User: The target is a membrane protein from Clostridium, possibly a single domain of it.

Target sequence: MNQDEFLKILEKGLQGFSTDEKREILYDYEEHFCLGKENGKTTNEIIEELGNPLDIAKHYKSNRIAAINENPKNNYRENANSQNLNNNYIMI

Starting nanobody, numbered sequentially along the chain: QVQLQESGGGTVQPGGSLKLSCSAAPEIVGSIGMMGWFRQAPGQEREFVAGILWDKGSTYYADSVKGRFTISRDNAMNAVYLQMNSVKAEDTAVYYCAASDIKRETIRPEKYAYWGQGTQVTVSS

Folding the sequences together gives this model.
């Protein structure tokens, strides 16, 4: 499995997330692959660290309520969050 | 409420060594996916220093500290450590412990959910 396949499987596991939510999550993992390569890791080593991309997707789904309290940017009502928390997890 | 507590900061001579510690409060321990260190010098943005993925123990370093700093963890103490060796004047900063429940590394501070209060490290001749 390569990086593109990993990210594609992760994206499929995030069904129910908005396009913006999925892109932010996928970008975070693209950055992680970049950091891993800068730290001398192979793609296979990075994927082994991260584990199954579907398990990662389950983690985001499980944490959705906690993420909305940090940054409700796509809470449908307002994406303004001008004074709200950052979050790597998406609203409920 | 304090969820991450740093200690070990202080003054050190160039070329010297210093060890920083960070412990996680019991209420967040089960949620930690990664922990690490950022630093901030006056007038600068916080910058990534080192991080560790909690389950696998995989470590990540900024280029500026590779070969000089070592991050490690102690699962029994729910803590991470930053061993700083061969320190330079440019390592002078407030060092912040940071954590997230997601198992990935990033250099972007806004992606970390938990932060310590910071500990000052000063490298002076």
């Amino acid at each position: 499995m390569n990086q593109d396949e990993f990210l594609k499987i992760l994206e499929k596991g995030l069904q129910g997330f908005s396009t913006d939510e999925k892109r932010e999550i996928l970008y975070d993992y693209e950055e992680h692959f970049c950091l891993g390569k800068e730290n001398g890791k192979t793609t296979n080593e990075i994927i082994e660290e991260l584990g199954n991309p579907l398990d990662i997707a389950k983690h985001y789904k499980s944490n959705r309520i906690a993420a909305i309290n940090e940054n409700p940017k796509n809470n449908y009502r307002e994406n303004a969050n001008s004074q709200n928390l950052n979050n790597n997890y998406i609203m409920i | 409420q304090v969820q991450l507590q740093e200690s070990g900061g202080g003054t050190v001579q160039p070329g010297g060594s210093l060890k920083l510690s960070c412990s996680a409060a019991p209420e967040i321990v089960g949620s930690i996916g990664m922990m690490g260190w950022f630093r901030q010098a006056p007038g600068q943005e916080r910058e990534f220093v080192a991080g560790i993925l909690w389950d696998k123990g995989s470590t990540y370093y900024a280029d500026s500290v590779k070969g000089r700093f070592t991050i490690s963890r102690d699962n029994a103490m729910n803590a991470v450590y930053l061993q700083m060796n061969s320190v330079k004047a440019e390592d002078t900063a407030v060092y912040y412990c940071a954590a997230s429940d997601i198992k990935r590394e990033t250099i972007r501070p806004e992606k970390y959910a938990y932060w310590g209060q910071g500990t000052q490290v000063t490298v002076s001749s």

Model: Every structure and outcome here reflects a computed view of the interface rather than a laboratory measurement.

User: The first mutant is Ser100His/Ile107Leu/Tyr112His, in the binder's CDR3 loop. Ile107 rests on target Leu35, while the other two have no stable contact. What's the likely effect?

Model: Likely a gain in predicted binding, so this becomes the current lead. Leu107 still meets Leu35, and adds packing and a backbone hydrogen bond with target Glu31. Binder Phe48 also reaches Leu35, and binder Arg108 gains a salt bridge to target Glu24. Leucine's different branching may seat the loop better, though no single mutation can take the credit.

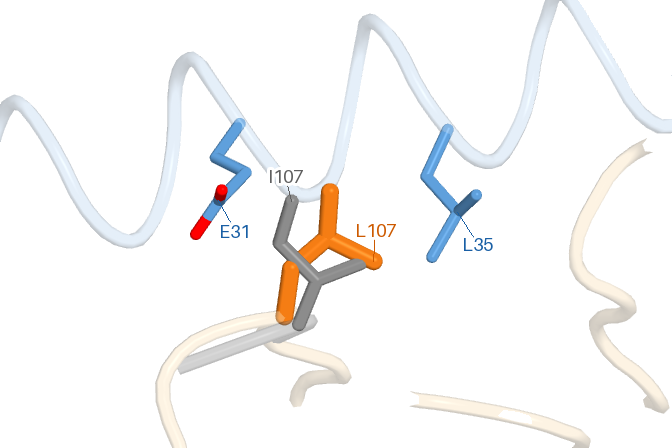
Ile107Leu near target Glu31 and Leu35, with the old side chain in gray overlaid on the new pose, the new one in orange and target residues in blue. Dashes in these pictures mark polar contacts in a single prediction; the description keeps to bonds found in a majority of the models.

User: Binder Tyr60, in CDR2, hydrogen-bonds to target His32 and Glu49 and lies against His32, Leu35, Gly36 and Lys41. Does Tyr60Lys retain less predicted affinity than the current lead?

Model: Yes, it is predicted to retain far less. No reliable binding arrangement emerges. A flexible lysine probably cannot replace both the broad ring and its hydrogen-bonding hydroxyl.

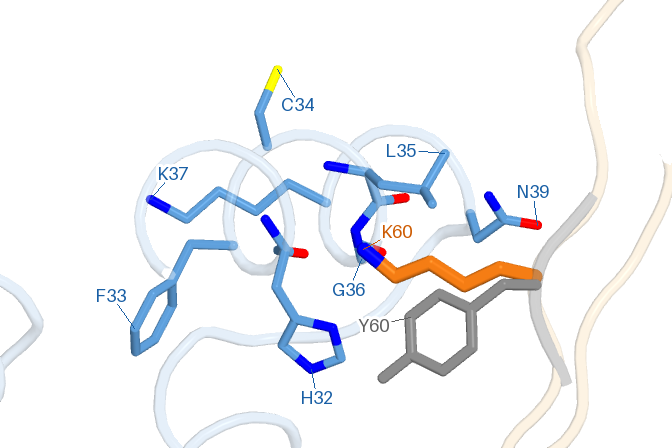
Tyr60Lys overlaid on the earlier pose, near target His32, Leu35, Gly36 and Asn39.

User: Binder Ser31, in CDR1, has no regular partner, while Ser58 in CDR2 and Asp101 in CDR3 hydrogen-bond to target Glu49 and His59, respectively. Does Ser31Tyr/Ser58Lys/Asp101Arg improve the modelled fit?

Model: No, predicted binding worsens greatly, and the binder cannot be placed with confidence. Long, positive side chains may disrupt the short polar contacts, but the three effects cannot be separated.

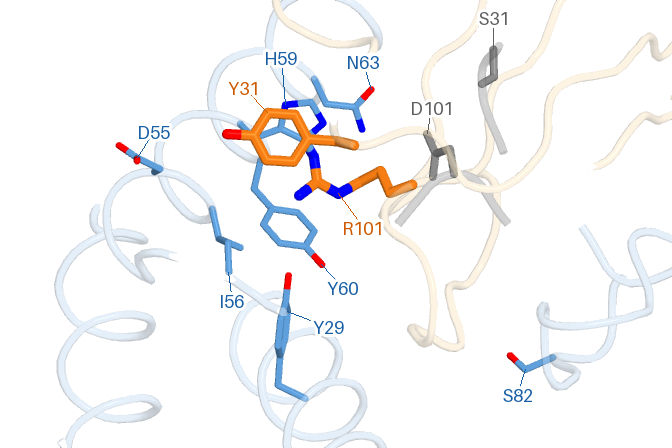
Asp101Arg and Ser31Tyr, with target residues including Tyr29, Asp55, His59 and Asn63.

User: In CDR3, Glu105 touches target Leu35, and its backbone hydrogen-bonds to target His32. If Glu105Leu were built, would it be expected to beat the current lead?

Model: Most likely, yes. Predicted binding improves, and this mutant becomes the current lead. Leu105 keeps those contacts and also packs against His32, although binder Leu107 lets go of Leu35. A nonpolar side chain plausibly suits this patch better than a carboxylate, especially with so many target acids nearby.

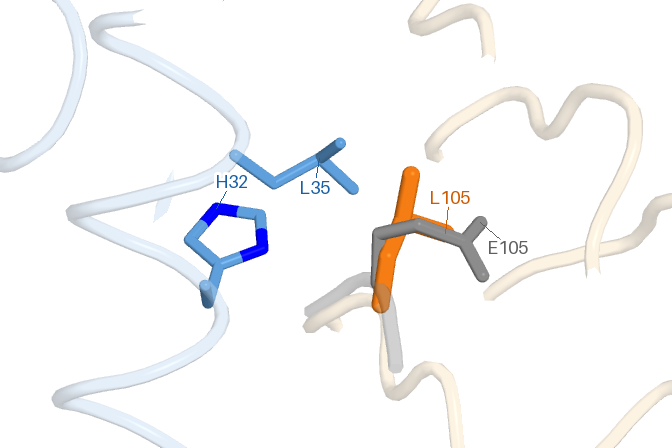
Glu105Leu beside target His32 and Leu35.

User: Binder Leu107 contacts target Glu31. Arg108 and Lys111, also in CDR3, form salt bridges with target Glu24 and Asp28 and touch Tyr27 and Tyr89, respectively. Is Leu107Met/Arg108Glu/Lys111Leu predicted to be a worse binder?

Model: Yes, it is modelled to bind worse. The binder shifts, with Met107 on target Cys34, Leu111 on target Tyr89 and Met91, and Glu108 close to the similarly charged target Glu31. The new nonpolar contacts probably fail to repay the lost charge pairing.

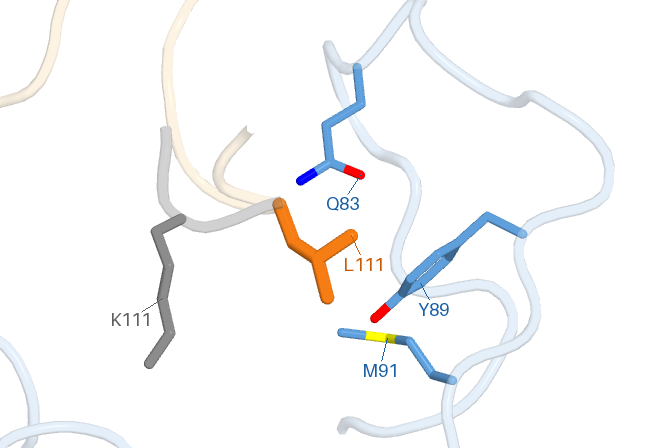
Lys111Leu near target Gln83, Tyr89 and Met91, with the old binder overlaid on the new pose.

User: Binder Ser58 hydrogen-bonds to target Glu49, His100 has no lasting contact, and Glu110 grazes target Ile90. Should Ser58Arg/His100Thr/Glu110Gln count as a predicted gain?

Model: No, it is expected to lose binding. Arg58 forms a salt bridge with Glu49, but binder Asp101 loses its hydrogen bonds to target His59 and Asn63. An attractive pair in one place may come at a cost elsewhere, though the responsible mutation is unclear.

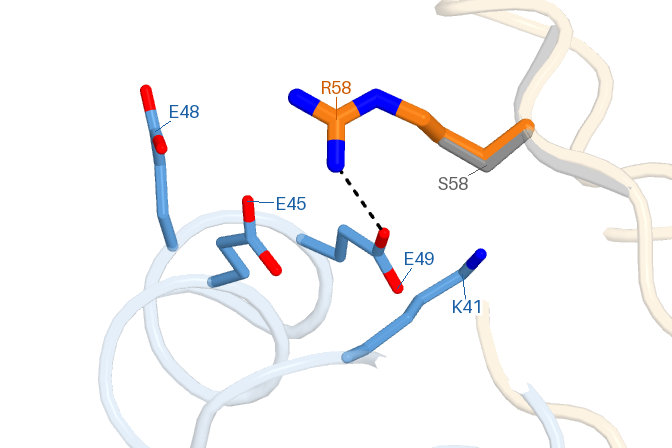
Ser58Arg near target Lys41, Glu45, Glu48 and Glu49, with the old binder overlaid on the new pose.

User: What's the likely effect of His100Ser/Ile102Pro/Leu105Tyr? In this stretch of CDR3, His100 has no steady partner, Ile102 lies against target His59 and Tyr60, and Leu105 against target His32 and Leu35.

Model: Likely a large loss in computed binding. Pro102 trades that packing for a backbone hydrogen bond to His59, and Tyr105 meets target His32 and Leu50 but leaves Leu35. Proline's rigidity, tyrosine's bulk or both could be unsettling the loop.

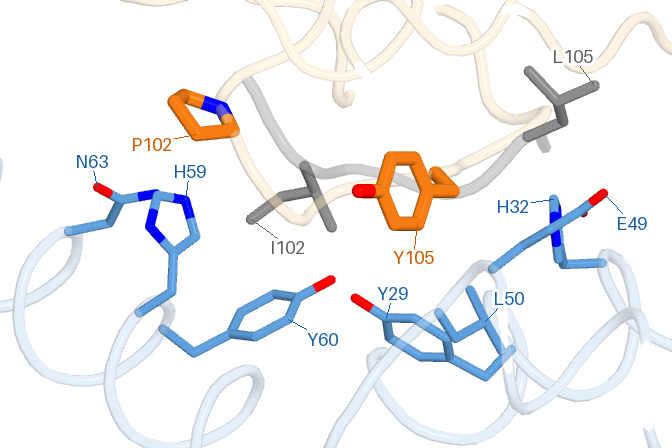
Leu105Tyr and Ile102Pro, with target His32, Leu50, His59 and Tyr60.

User: Leu105Ala changes only the binder residue covering target His32 and Leu35. Does it retain less predicted affinity than the current lead?

Model: Yes, it is predicted to retain less. Ala105 keeps the backbone hydrogen bond to His32 but packs against neither residue. This suggests that leucine's side chain contributes in itself, beyond replacing a negative charge.

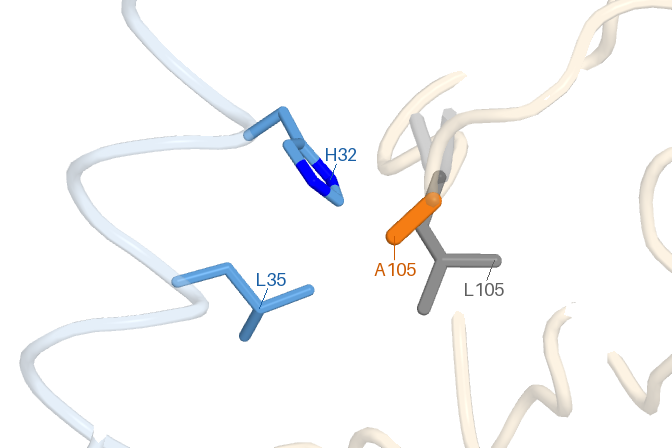
Leu105Ala beside target His32 and Leu35.

User: Does Leu105Tyr alone improve modelled complementarity with that same His32 and Leu35 patch on the target?

Model: No, predicted binding worsens sharply. Tyr105 still reaches both residues, but the binder moves, and its Thr106 and Leu107 lose their hydrogen bonds to target Glu31. The ring seems to fit only by displacing its neighbors.

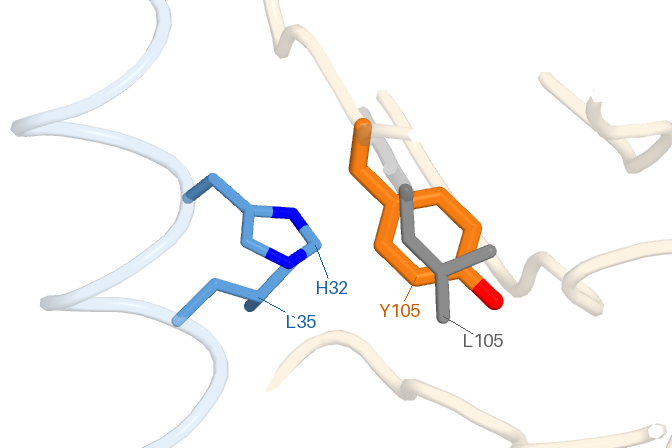
Leu105Tyr beside target His32 and Leu35.

User: Binder Lys56, in CDR2, brushes target Glu48, while Ile102 sits on target His59 and Tyr60, and Leu105 on His32 and Leu35. Would Lys56Tyr/Ile102Val/Leu105Tyr be expected to beat the current lead?

Model: Probably not; its predicted binding falls far short. Tyr56 packs against target Glu48 and Glu49, and Val102 and Tyr105 keep the old partners, but binder Leu107 loses target Glu31. Leu105Tyr is the natural suspect, given its effect alone.

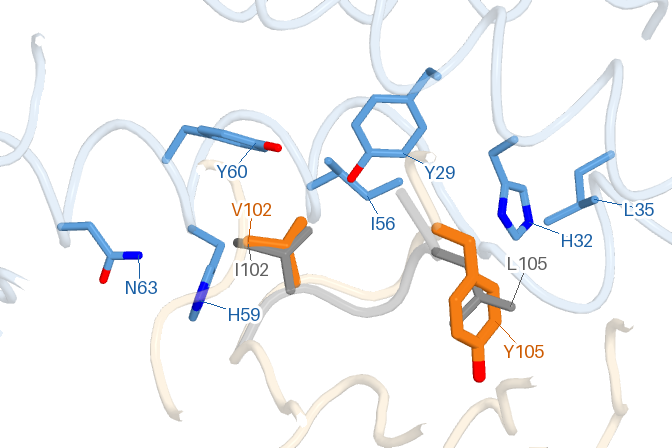
Ile102Val and Leu105Tyr, with target His32, Leu35, His59 and Tyr60.

User: Leu105His puts a smaller ring where leucine meets target His32 and Leu35. Is the resulting binder predicted to be worse?

Model: Yes, it is modelled to bind much worse. His105 keeps the backbone bond and touches Leu35, but stops packing against His32. The pose shifts, and the hydrogen bonds to target Glu31 disappear. A flat, polar ring appears a poor substitute for a branched aliphatic chain.

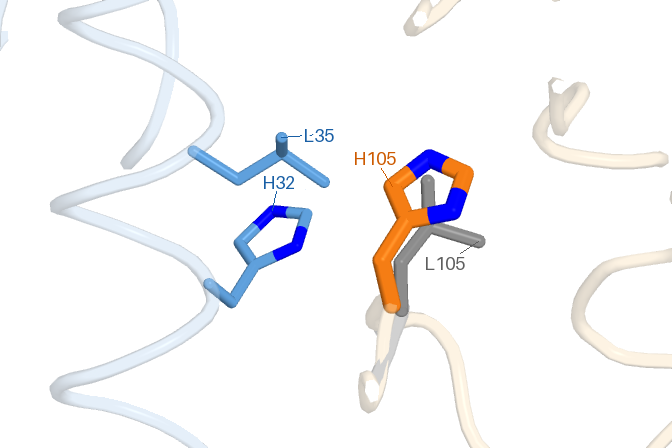
Leu105His beside target His32 and Leu35.

User: Binder Arg108 pairs with target Glu24 and Asp28 and leans on Tyr27. Should Arg108Tyr be considered a predicted gain-of-binding mutant?

Model: No, computed binding drops steeply. Tyr108 finds no stable contact, and the binder changes position. Arginine's reach and positive charge probably anchor CDR3 to this acidic helix.

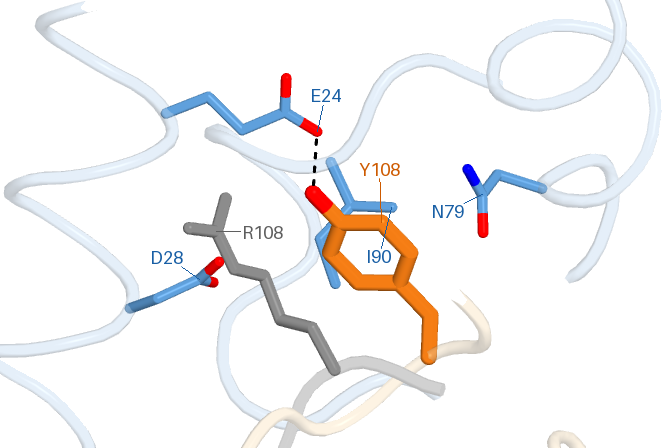
Arg108Tyr with target Glu24, Asp28, Asn79 and Ile90, the old binder overlaid on the new pose.

User: In CDR2, Leu53 rests against target His32. What's the likely effect of Leu53Phe?

Model: Likely a large loss in predicted binding. Phe53 touches both His32 and target Glu49, but binder Asp101 loses its hydrogen bond to target Asn63, and binder Lys111 its salt bridge to target Asp28. Extra bulk may disturb how CDR3 sits, though the local contacts don't explain so large a drop.

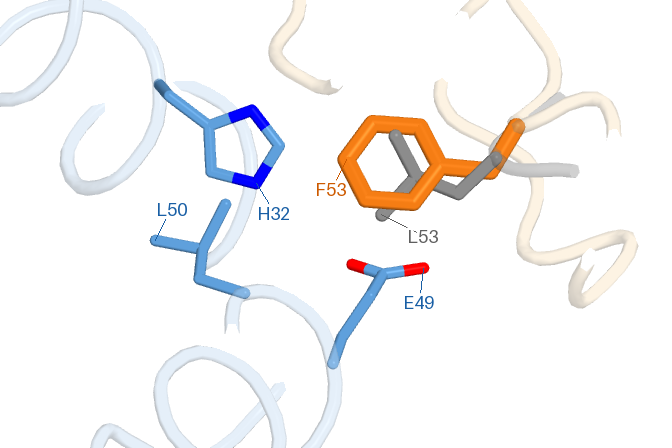
Leu53Phe among target His32, Glu49 and Leu50.

User: In CDR3, Arg104 forms a salt bridge with target Asp28 and lies along Tyr29 and His32. Ile102 touches target His59 and Tyr60, and His100 nothing consistently. Does His100Ser/Ile102Pro/Arg104Ala retain less predicted affinity?

Model: Yes, it is expected to retain far less. Ala104 touches only target Tyr29, and Pro102 only target Tyr60. Lost charge pairing and packing may both matter, but His100Ser/Ile102Pro also appears in an earlier large loss, so the alanine cannot be singled out.

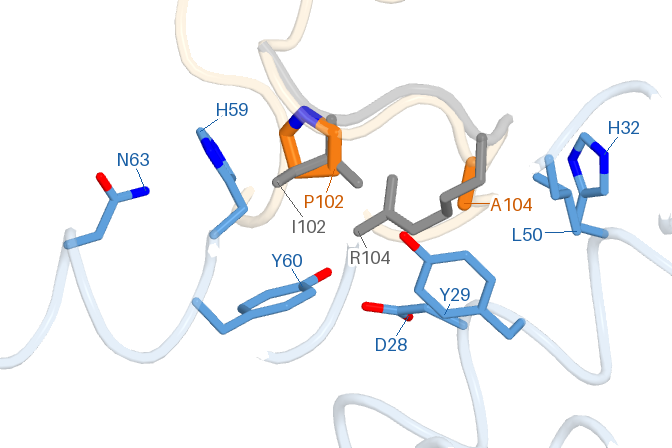
Arg104Ala and Ile102Pro, with target Asp28, Tyr29, His32, His59 and Tyr60.

User: Thr59, in CDR2, only skims target Asn39 and Lys41. Does Thr59Asn improve the modelled fit?

Model: No, predicted binding worsens. Asn59 is just as peripheral, so its own contacts offer no explanation. The effect may be indirect, since binder Ser58 and Leu105 stop packing against target Glu49 and His32, respectively.

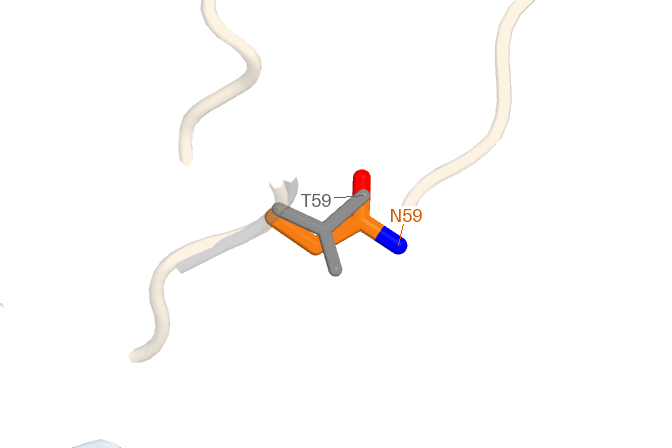
Thr59Asn, with no target residue near enough to be drawn.

User: Binder Arg104 contacts target Asp28, Tyr29 and His32. If Arg104Glu were built, would it be expected to outdo the current lead?

Model: Probably not; it is predicted to fall short. Glu104 still touches Tyr29, but loses His32 and places a negative charge beside Asp28. Turning a salt bridge into repulsion is the likely cost.

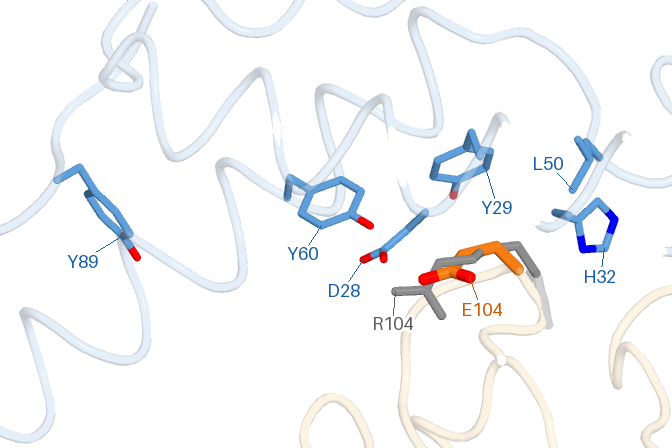
Arg104Glu, with target residues including Asp28, Tyr29 and His32.

User: Binder Leu53 and Leu105 both touch target His32, and binder Ser58 bonds to target Glu49. Is predicted binding worse after Leu53Tyr/Ser58Met/Leu105Phe?

Model: Yes, predicted binding is far worse. Tyr53 hydrogen-bonds to His32 and Met58 spreads over target Lys41, Glu45 and Glu49, but Phe105 lacks the backbone bond to His32, and the pose shifts. The larger side chains may together crowd the interface.

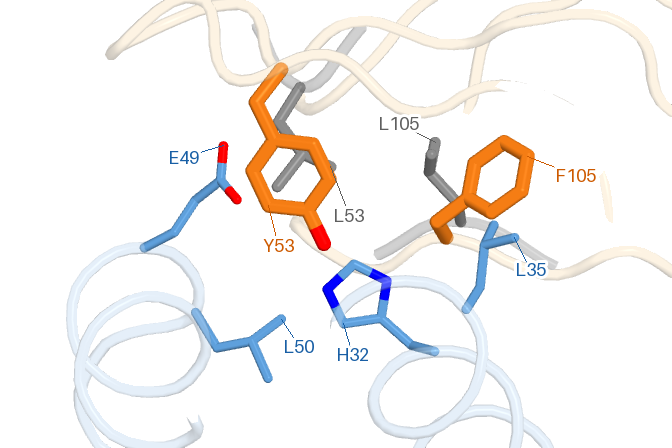
Leu105Phe and Leu53Tyr, with target His32, Leu35, Glu49 and Leu50.

User: In CDR2, Leu53 meets target His32, Lys56 just reaches target Glu48, and Ser58 hydrogen-bonds to target Glu49. Should Leu53Phe/Lys56Ser/Ser58Pro count as a predicted gain?

Model: No, it loses computed binding. Phe53 touches His32 and Glu49, Ser56 has no stable partner, and Pro58 meets Glu49 without serine's hydrogen bond. The loss is milder than with Leu53Phe alone, so the other mutations may partly accommodate the ring.

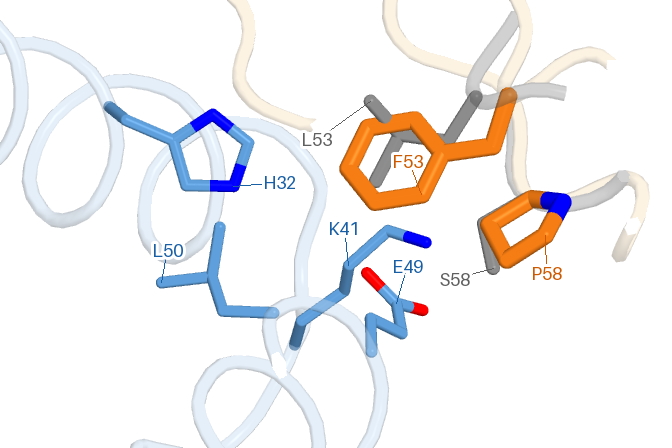
Leu53Phe and Ser58Pro, with target His32, Lys41, Glu49 and Leu50.

User: Which design is best overall, and what does this target want from a binder?

Model: The best carries Ser100His/Glu105Leu/Ile107Leu/Tyr112His. It is predicted to bind far better than the start, with moderate confidence in the modelled interface.

Final sequence: QVQLQESGGGTVQPGGSLKLSCSAAPEIVGSIGMMGWFRQAPGQEREFVAGILWDKGSTYYADSVKGRFTISRDNAMNAVYLQMNSVKAEDTAVYYCAAHDIKRLTLRPEKHAYWGQGTQVTVSS

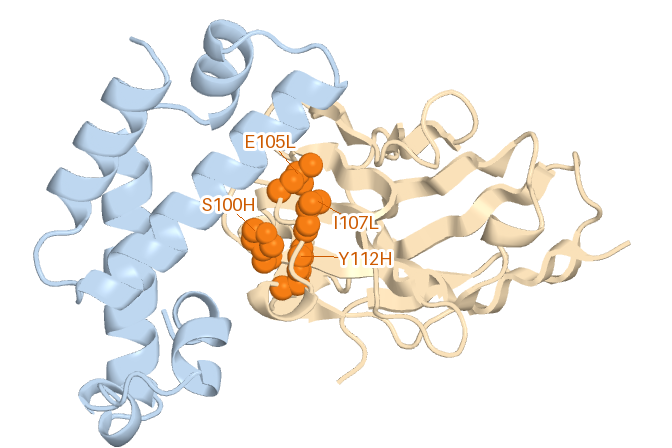
The whole final complex, with the target in pale blue, the binder in pale orange and side chains that differ from the start as orange spheres.

The predictions favor long, positive side chains facing target Glu24 and Asp28. Single mutations support this for binder Arg108 and Arg104, while Lys111 contacts the same acids but changes only in combination.

Around target His32 and Leu35, they favor tyrosine at binder position 60, for its ring and hydroxyl, and medium-sized aliphatic leucines at 53 and 105. Supporting hydrogen bonds run from binder Ser58 to target Glu49, from Thr106 and the Leu107 backbone to target Glu31, and from Asp101 to target His59 and Asn63, with binder Ile102 packing alongside.

The predictions disfavor acids at binder positions 104 and 108, tyrosine at 108, lysine at 60, asparagine at 59, alanine at 105, and rings at 53 or 105. Above all, they favor side chains that add contact while leaving the existing salt bridges and hydrogen bonds in place.